Nanobody edits against a HEPN domain-containing protein from Bacteroides fragilis

Target, a Bacteroides fragilis HEPN domain-containing protein: MDKLKDKSDLNISAAEFMLEKNMYCSVCHPAYYSCLQLMKYYIKNKLDIDYEKQATDTSSTYHGDSHRYIITIIRQKLKESINKEVARVFDSQIKDLKNWRITSDYSHEDVNRDQCIDAIRIAKEIRKTITNNIKKQ

Starting nanobody, numbered sequentially along the chain: EVQLVESGGGLVQTGDSLRLSCAASGSISNIDFMAWFRQAPGKQRELVARVNDDGNIYYADFAKVRFTISRDTAKQTVYLQMSSLRPEDTAVYYCAVARKDKMYWGQGTQVTVSS

A model of the two together, with the target as the first chain:
């Protein structure tokens, strides 16, 4: 049973819970991974690239950079299926969220409540973009 | 691996300007961002500014008006132009690079601002 969507849903809830508890250093990580896991799930279930193929493509073409592989596939599908502007907004949003996750992992004092609120908002917008626009081909 | 070499620190007076440089070398493909952090005595390390791989820039509130981050992509070098320096800007300034979800740090360069 593919549980990746359930993990993705749990992560966005975890981000909201950590914000509620003023644990700001613990918000950006689950907010980002909720998006990444949802994308990975959609690549399998809407684009018919199973997890083994994703791993092989990551290793051979992306030199182990699975996050860049996943983001690139979704960005390209949005560009082809919707338009260039939707793809560009998605690309900017997910990269910014990724970079805040990295920053929070290595310097948690630099993440405040307002940034955490923005991270959750951006994550929810990304998740909605995926669910509304990535369709079975 | 990523190697980082900072330069440009020193002792200056209140109101002076200073430009920091940091050159990245080694395994430097697919950099997520380049950044400057600082650590004042007795304080935690804090972000000063970050330039993402797409060119988008983020500044800490204290840096927005007085500091400018820039990147020379050909040289893989990040700069921090600091203007109107104040004694509270005294800190060790660290260059940082994020690549493949890891953060690499320089050894830091001291900036001291006297009254």
């Amino acid at each position: 049973m593919d549980k990746l969507k359930d993990k993705s849903d749990l992560n966005i809830s975890a981000a909201e819970f950590m914000l509620e508890k003023n644990m700001y250093c613990s918000v950006c990580h689950p907010a980002y991974y909720s998006c990444l896991q949802l994308m990975k799930y959609y690549i399998k279930n809407k684009l018919d690239i199973d997890y083994e193929k994703q791993a092989t493509d990551t290793s051979s073409t992306y030199h182990g950079d699975s996050h860049r592989y996943i983001i690139t596939i979704i960005r390209q599908k949005l560009k082809e299926s919707i338009n260039k502007e939707v793809a560009r907004v998605f690309d900017s949003q997910i990269k910014d969220l990724k970079n805040w996750r990295i920053t929070s992992d290595y310097s948690h004092e630099d993440v405040n409540r307002d940034q955490c609120i923005d991270a959750i908002r951006i994550a929810k917008e990304i998740r909605k973009t995926i669910t509304n626009n990535i369709k079975k081909q | 691996e990523v190697q980082l070499v900072e330069s440009g620190g020193g002792l200056v007076q209140t109101g002076d300007s200073l430009r920091l440089s940091c050159a990245a070398s080694g395994s430097i493909s697919n950099i997520d961002f380049m950044a400057w952090f600082r650590q004042a005595p007795g304080k935690q390390r804090e972000l000063v500014a970050r330039v993402n791989d797409d060119g988008n820039i983020y500044y800490a509130d204290f840096a927005k008006v007085r500091f400018t981050i820039s990147r020379d992509t050909a040289k893989q070098t990040v700069y921090l132009q600091m203007s109107s320096l104040r004694p509270e800007d005294t800190a060790v300034y660290y260059c940082a690079v994020a690549r493949k979800d890891k953060m690499y740090w320089g050894q830091g360069t001291q900036v001291t601002v006297s009254s």

All structures and binding effects here are computed predictions, not measurements.

As a variant of the starting design, F33L/N52G/D54S/K100G is predicted to be about an equally effective binder. In CDR1, leucine takes over the phenylalanine's contacts with target N99 and I102. The glycines give up hydrogen bonds, from N52 in CDR2 to target N99 and from K100 in CDR3 to the backbone of target H63, while D54 only grazes the target to begin with. Elsewhere, binder R50 loses its hydrogen bond to target T103, binder D101 loses its salt bridge to target K98, and binder L47 gains contact with T103. These contacts don't readily explain an even result, but the lost bonds seem dispensable in this combination. The starting sequence remains the working design.

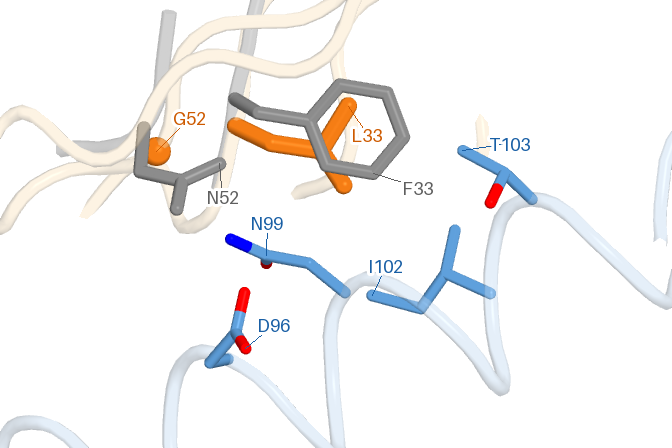
F33L and N52G near target N99 and I102, with old side chains in gray, new ones in orange and target residues in blue. Here and below, any dashes link polar atoms that lie close in one sampled model; the text follows the consensus of the predictions, so the two can differ.

D32V/F33I/Y58N/K102H yields a binder predicted to grip the target far less firmly than the working design. The variant cannot be placed reliably, so only the old contacts offer clues. In CDR1, valine cannot keep D32's salt bridge to target K98, and isoleucine changes the shape presented to target N99 and I102. In CDR2, asparagine replaces the Y58 ring, which lies against target W100 and hydrogen bonds to target Q115. Binder K102 has little contact to lose. Any of the other edits could be responsible, and none is kept.

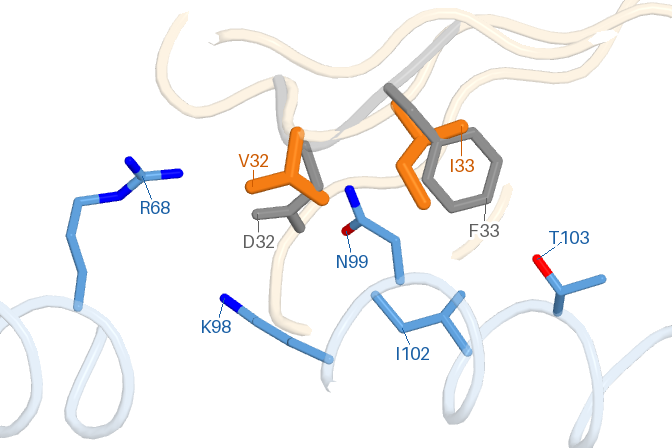
F33I and D32V near target K98, N99 and I102, with the variant laid onto the working design's pose.

The predicted outcome of N30Y/D32N/D53N/Y58M is a loss of binding, again without a dependable bound structure. Binder D32 and D53 pair with target K98 and K95, and asparagine keeps their size but removes the charge those salt bridges need. The variant also swaps the Y58 ring for a flexible chain and enlarges N30, which touches target R68. Losing acids opposite a lysine-bearing helix is a plausible cause, though it can't be separated from the rest. The working design stays.

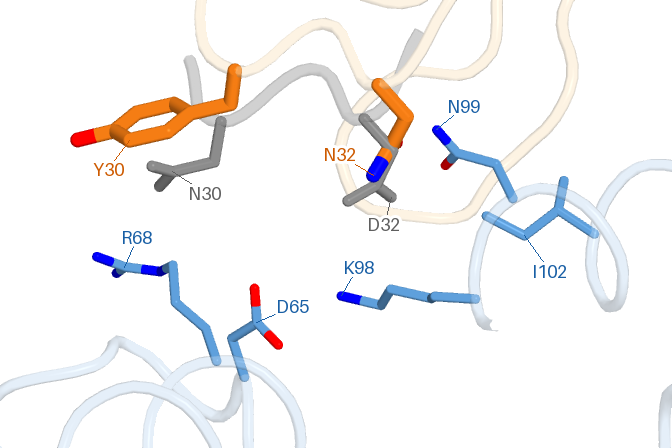
D32N and N30Y near target R68 and K98.

F33L/R50Q/N52D/Y58H is predicted to be a much weaker binder than the working design, and its placement is uncertain. R50, in CDR2, normally forms a salt bridge with target D96, rests against N99 and W100, and hydrogen bonds to T103. Glutamine is shorter and neutral. N52D also brings a negative charge toward this acid-bearing helix, and Y58H shrinks the ring beside target W100. Since F33L is tolerated in the first variant, the CDR2 edits are the likelier culprits. All are dropped.

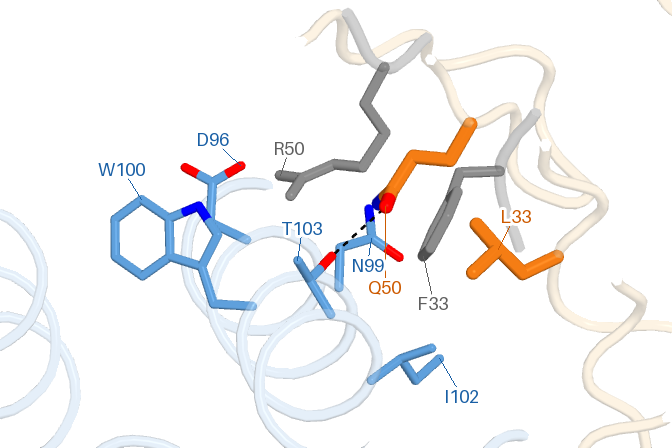
R50Q and F33L near target D96, N99, W100 and I102.

With D32W/R50N/N56T/D101I, the modelled grip on the target is far less firm, and no convincing complex emerges. Binder D101, in CDR3, sits against target H67 and forms salt bridges with target K98 and R101, which isoleucine cannot do. D32W and R50N remove the charges that pair with target K98 and D96, whereas binder N56 only brushes target S92. Stripping out so much charge pairing probably explains the result, and the variant is set aside.

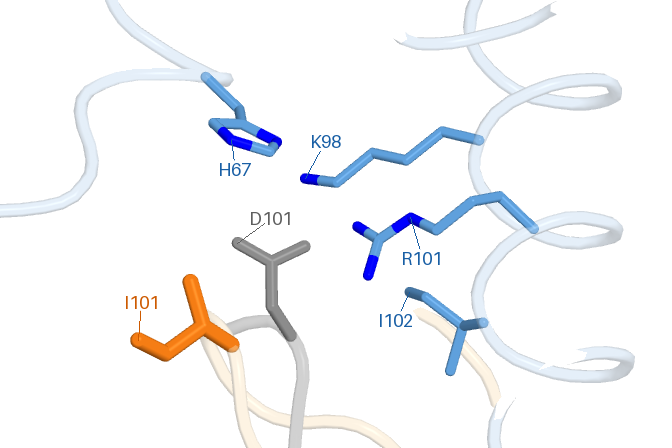
D101I near target H67, K98 and R101, with the variant superimposed on the working design's pose.

The outcome of Y58L alone is a predicted loss of binding. There is no trustworthy structure for the variant, but this time the edit is isolated. Leucine is still hydrophobic, yet it offers neither a flat ring to target W100 nor a hydroxyl to target Q115. The position appears to need more than a greasy side chain, which may also account for part of the earlier losses involving Y58. Tyrosine stays.

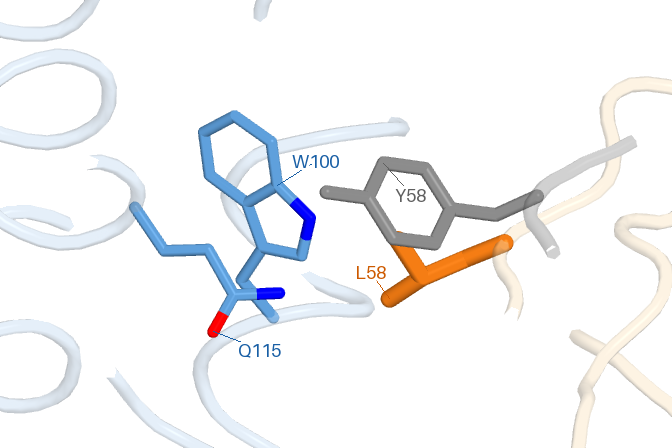
Y58L near target W100 and Q115.

As a variant of the working design, F33L/R50I/N56F/K100G is expected to be a much weaker binder, with no well-defined position on the target. F33L and K100G both appear in the first variant without overall harm, which points toward the other edits. Isoleucine at 50 cannot pair with target D96 or hydrogen bond to T103, and phenylalanine at 56 adds bulk near target S92. R50I looks more suspect because it removes established contacts, but it isn't tested alone. Nothing carries forward.

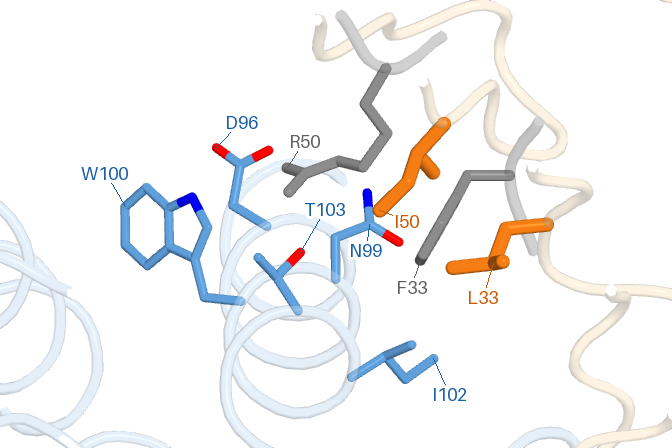
R50I and F33L near target D96, N99, W100 and I102.

N30S/F33R/Y58F/M103F yields a binder predicted to hold the target far less firmly, and the model cannot settle on how it sits. F33R puts a positive charge against target N99 and I102, on a helix that already carries K95 and K98, which seems a poor match. Y58F keeps the ring but drops the hydroxyl that reaches target Q115. N30S shortens the residue touching target R68, and M103F stiffens the CDR3 residue touching target Y106. The blame can't be divided among them, and the working design is unchanged.

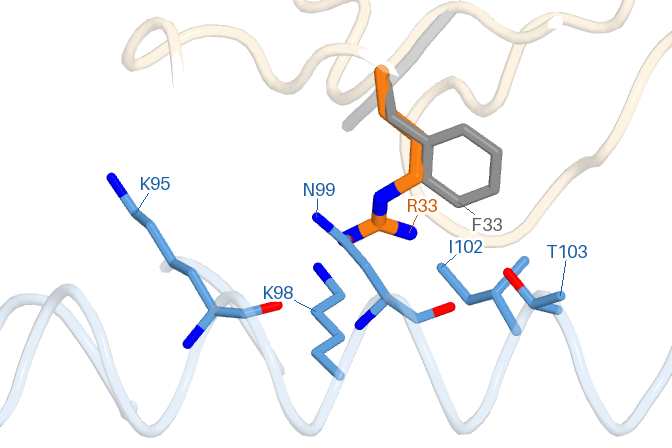
F33R near target K98, N99 and I102, with the variant overlaid on the working design's pose.

For F33V/Y58N/K100Y/D101V, the computed outcome is a large loss of binding, with no reliable complex to inspect. Valine at 33 has less reach toward target N99 and I102, and asparagine at 58 again removes the ring beside target W100. In CDR3, tyrosine replaces the lysine that bonds to the target H63 backbone, and valine removes the acid facing target K98 and R101. Several of these could do damage, and the variant is discarded.

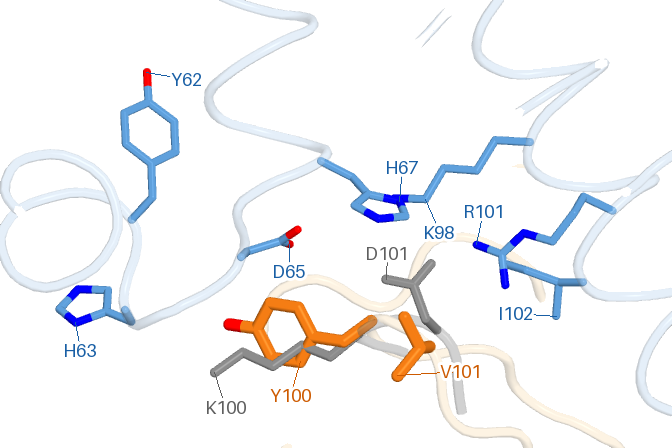
D101V and K100Y near target H63, H67, K98 and R101, with the variant laid onto the working design's pose.

F33W on its own is predicted to make a much weaker binder. Tryptophan is aromatic and largely hydrophobic like phenylalanine, yet the variant no longer has a credible bound structure. Given that the smaller leucine keeps the contacts with target N99 and I102 in the first variant, the likely problem is that the larger ring doesn't fit there. F33 is retained.

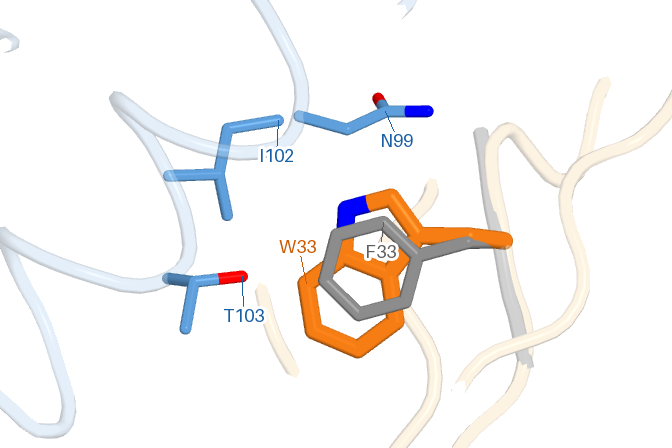
F33W near target N99, I102 and T103, with the variant superimposed on the working design's pose.

N30F yields a binder predicted to grip the target about as firmly as the working design. The phenylalanine lies against target R68, just as the asparagine does. An aromatic ring can interact well with arginine, but no benefit shows here. This CDR1 position seems to have room for different chemistry, and the edit is not adopted.

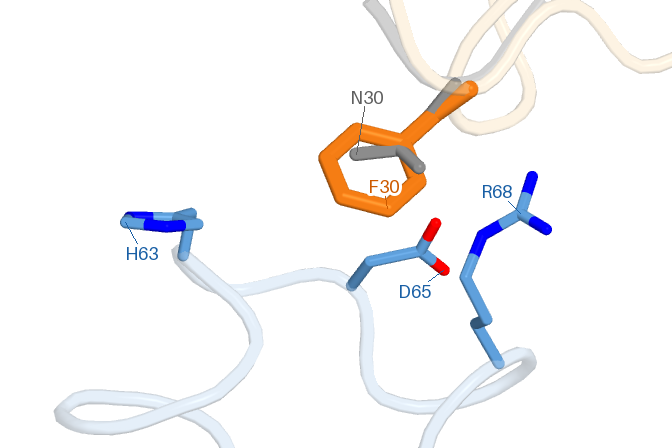
N30F near target H63, D65 and R68.

The predicted outcome of D101N is a large loss of binding. Binder D101 sits close to target D65, so neutralizing it might be expected to relieve some repulsion. However, it also ends the salt bridges to target K98 and R101, and the variant has no dependable placement. Because asparagine is nearly the same shape as aspartate, this is good evidence that the charge itself matters. The first variant suggests that the K98 pairing can lapse as long as the acid and its link to R101 remain. D101 stays.

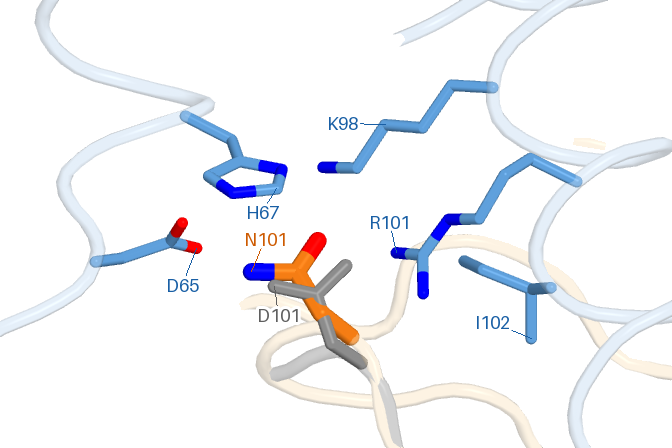
D101N near target D65, H67, K98 and R101.

D101F likewise gives a much weaker binder in the predictions, without a well-defined complex. A ring could in principle stack against target H67 or R101, but it evidently does not make up for the missing carboxylate, and it may crowd the site too. With both a polar and an aromatic replacement faring badly, the common factor is the lost negative charge. The edit is dropped.

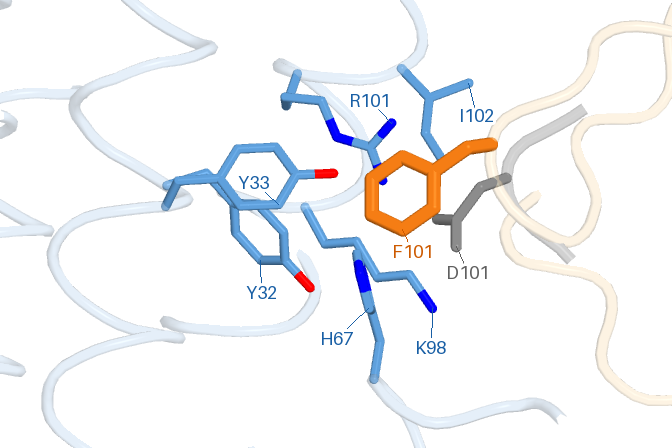
D101F near target H67, K98 and R101, with the variant overlaid on the working design's pose.

D32S/R50K/D54G/N56F yields a binder expected to grip far less firmly, and where it would sit is unclear. Lysine keeps R50's charge but lacks the broad guanidinium group, so it may not engage target D96, N99, W100 and T103 together. D32S also removes a salt bridge to target K98, while D54G and N56F alter CDR2 where it skims target S92. This doesn't establish that lysine alone would be harmful. The working design stands.

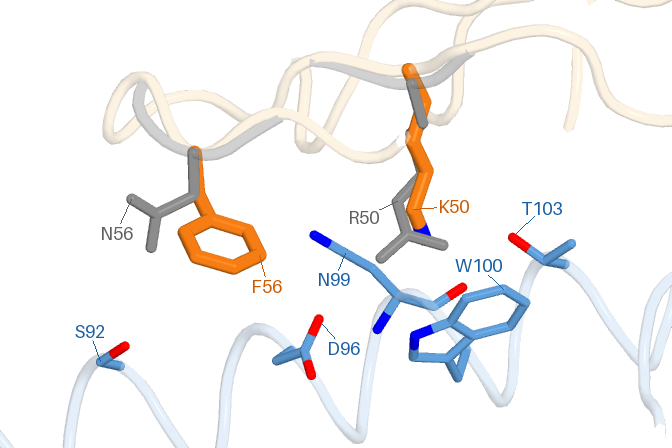
R50K and N56F near target S92, D96 and W100, with the variant laid onto the working design's pose.

The outcome of N56R is a predicted gain in binding. Where the CDR2 asparagine hardly reaches target S92, the longer arginine hydrogen bonds to both its side chain and its backbone, and forms a salt bridge with target D96. Binder D53 loses its salt bridge to target K95, but the new interactions apparently outweigh that. A nearly idle position now has the length and charge to reach a target acid, and this variant becomes the working design.

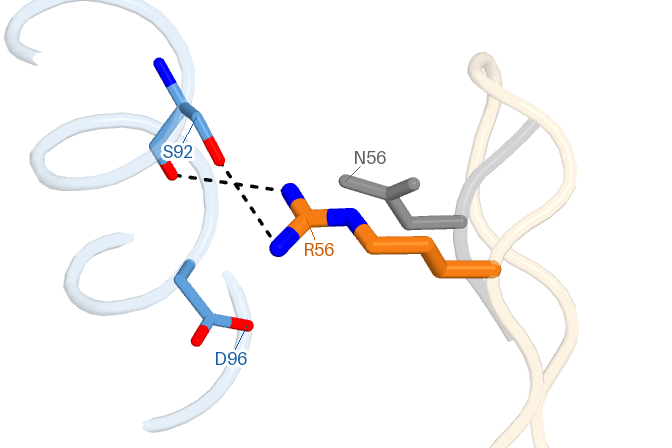
N56R near target S92 and D96.

As a variant of that working design, S29D/D54L/K100Q/M103L is predicted to be a much stronger binder. Binder D54 has no consistent contact, whereas leucine settles against target D91, S92 and K95, presumably using their nonpolar portions. Leucine at 103 keeps the methionine's contact with target Y106 and adds I102. Glutamine at 100 stays against target D65 but gives up the hydrogen bond to the H63 backbone, and position 29 makes no regular contact before or after. Binder D53 also regains its salt bridge to target K95, and both it and binder D32 now nestle against their partner lysines. The extra packing from the leucines is a likely explanation, though no edit is isolated. All four are carried forward.

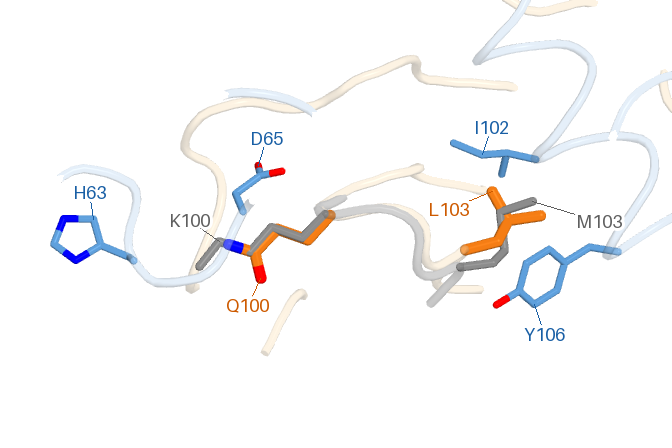
K100Q and M103L near target H63, D65, I102 and Y106.

The best design overall is therefore S29D/D54L/N56R/K100Q/M103L, with a confidently modelled interface and predicted binding far stronger than at the start.

Final sequence: EVQLVESGGGLVQTGDSLRLSCAASGSIDNIDFMAWFRQAPGKQRELVARVNDLGRIYYADFAKVRFTISRDTAKQTVYLQMSSLRPEDTAVYYCAVARQDKLYWGQGTQVTVSS

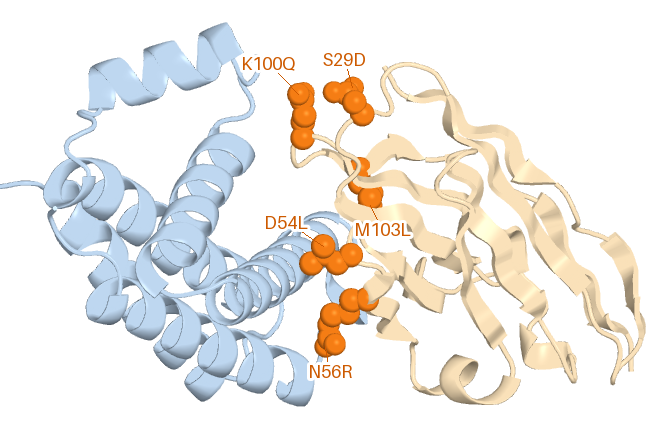
The final complex, with the target in pale blue, the binder in pale orange and side chains that differ from the start as orange spheres.

The predictions favor a binder that matches the charges along the target helix from D91 to Y106. They call for an acid at binder position 101, facing target K98 and R101, despite target D65 nearby. They also favor keeping binder D32 and D53 opposite target K98 and K95, and R50 opposite target D96, although those are only changed in combinations. Arginine at 56 helps on its own, and in the final model it keeps its salt bridge to target D96 though not its hydrogen bonds to S92.

Around those charges, the predictions favor hydrophobic side chains of the right size: phenylalanine, or possibly leucine, at binder position 33 against target N99 and I102, and tyrosine at 58 against target W100. The Y58 hydrogen bond to target Q115 is absent from the final model, so the ring may be what counts. Leucines at 54 and 103 belong to the best combination, while positions 30 and 100 look more forgiving. The things to avoid are neutralizing D101, enlarging F33 to tryptophan, trading Y58 for an aliphatic side chain, and removing several charge pairs at once.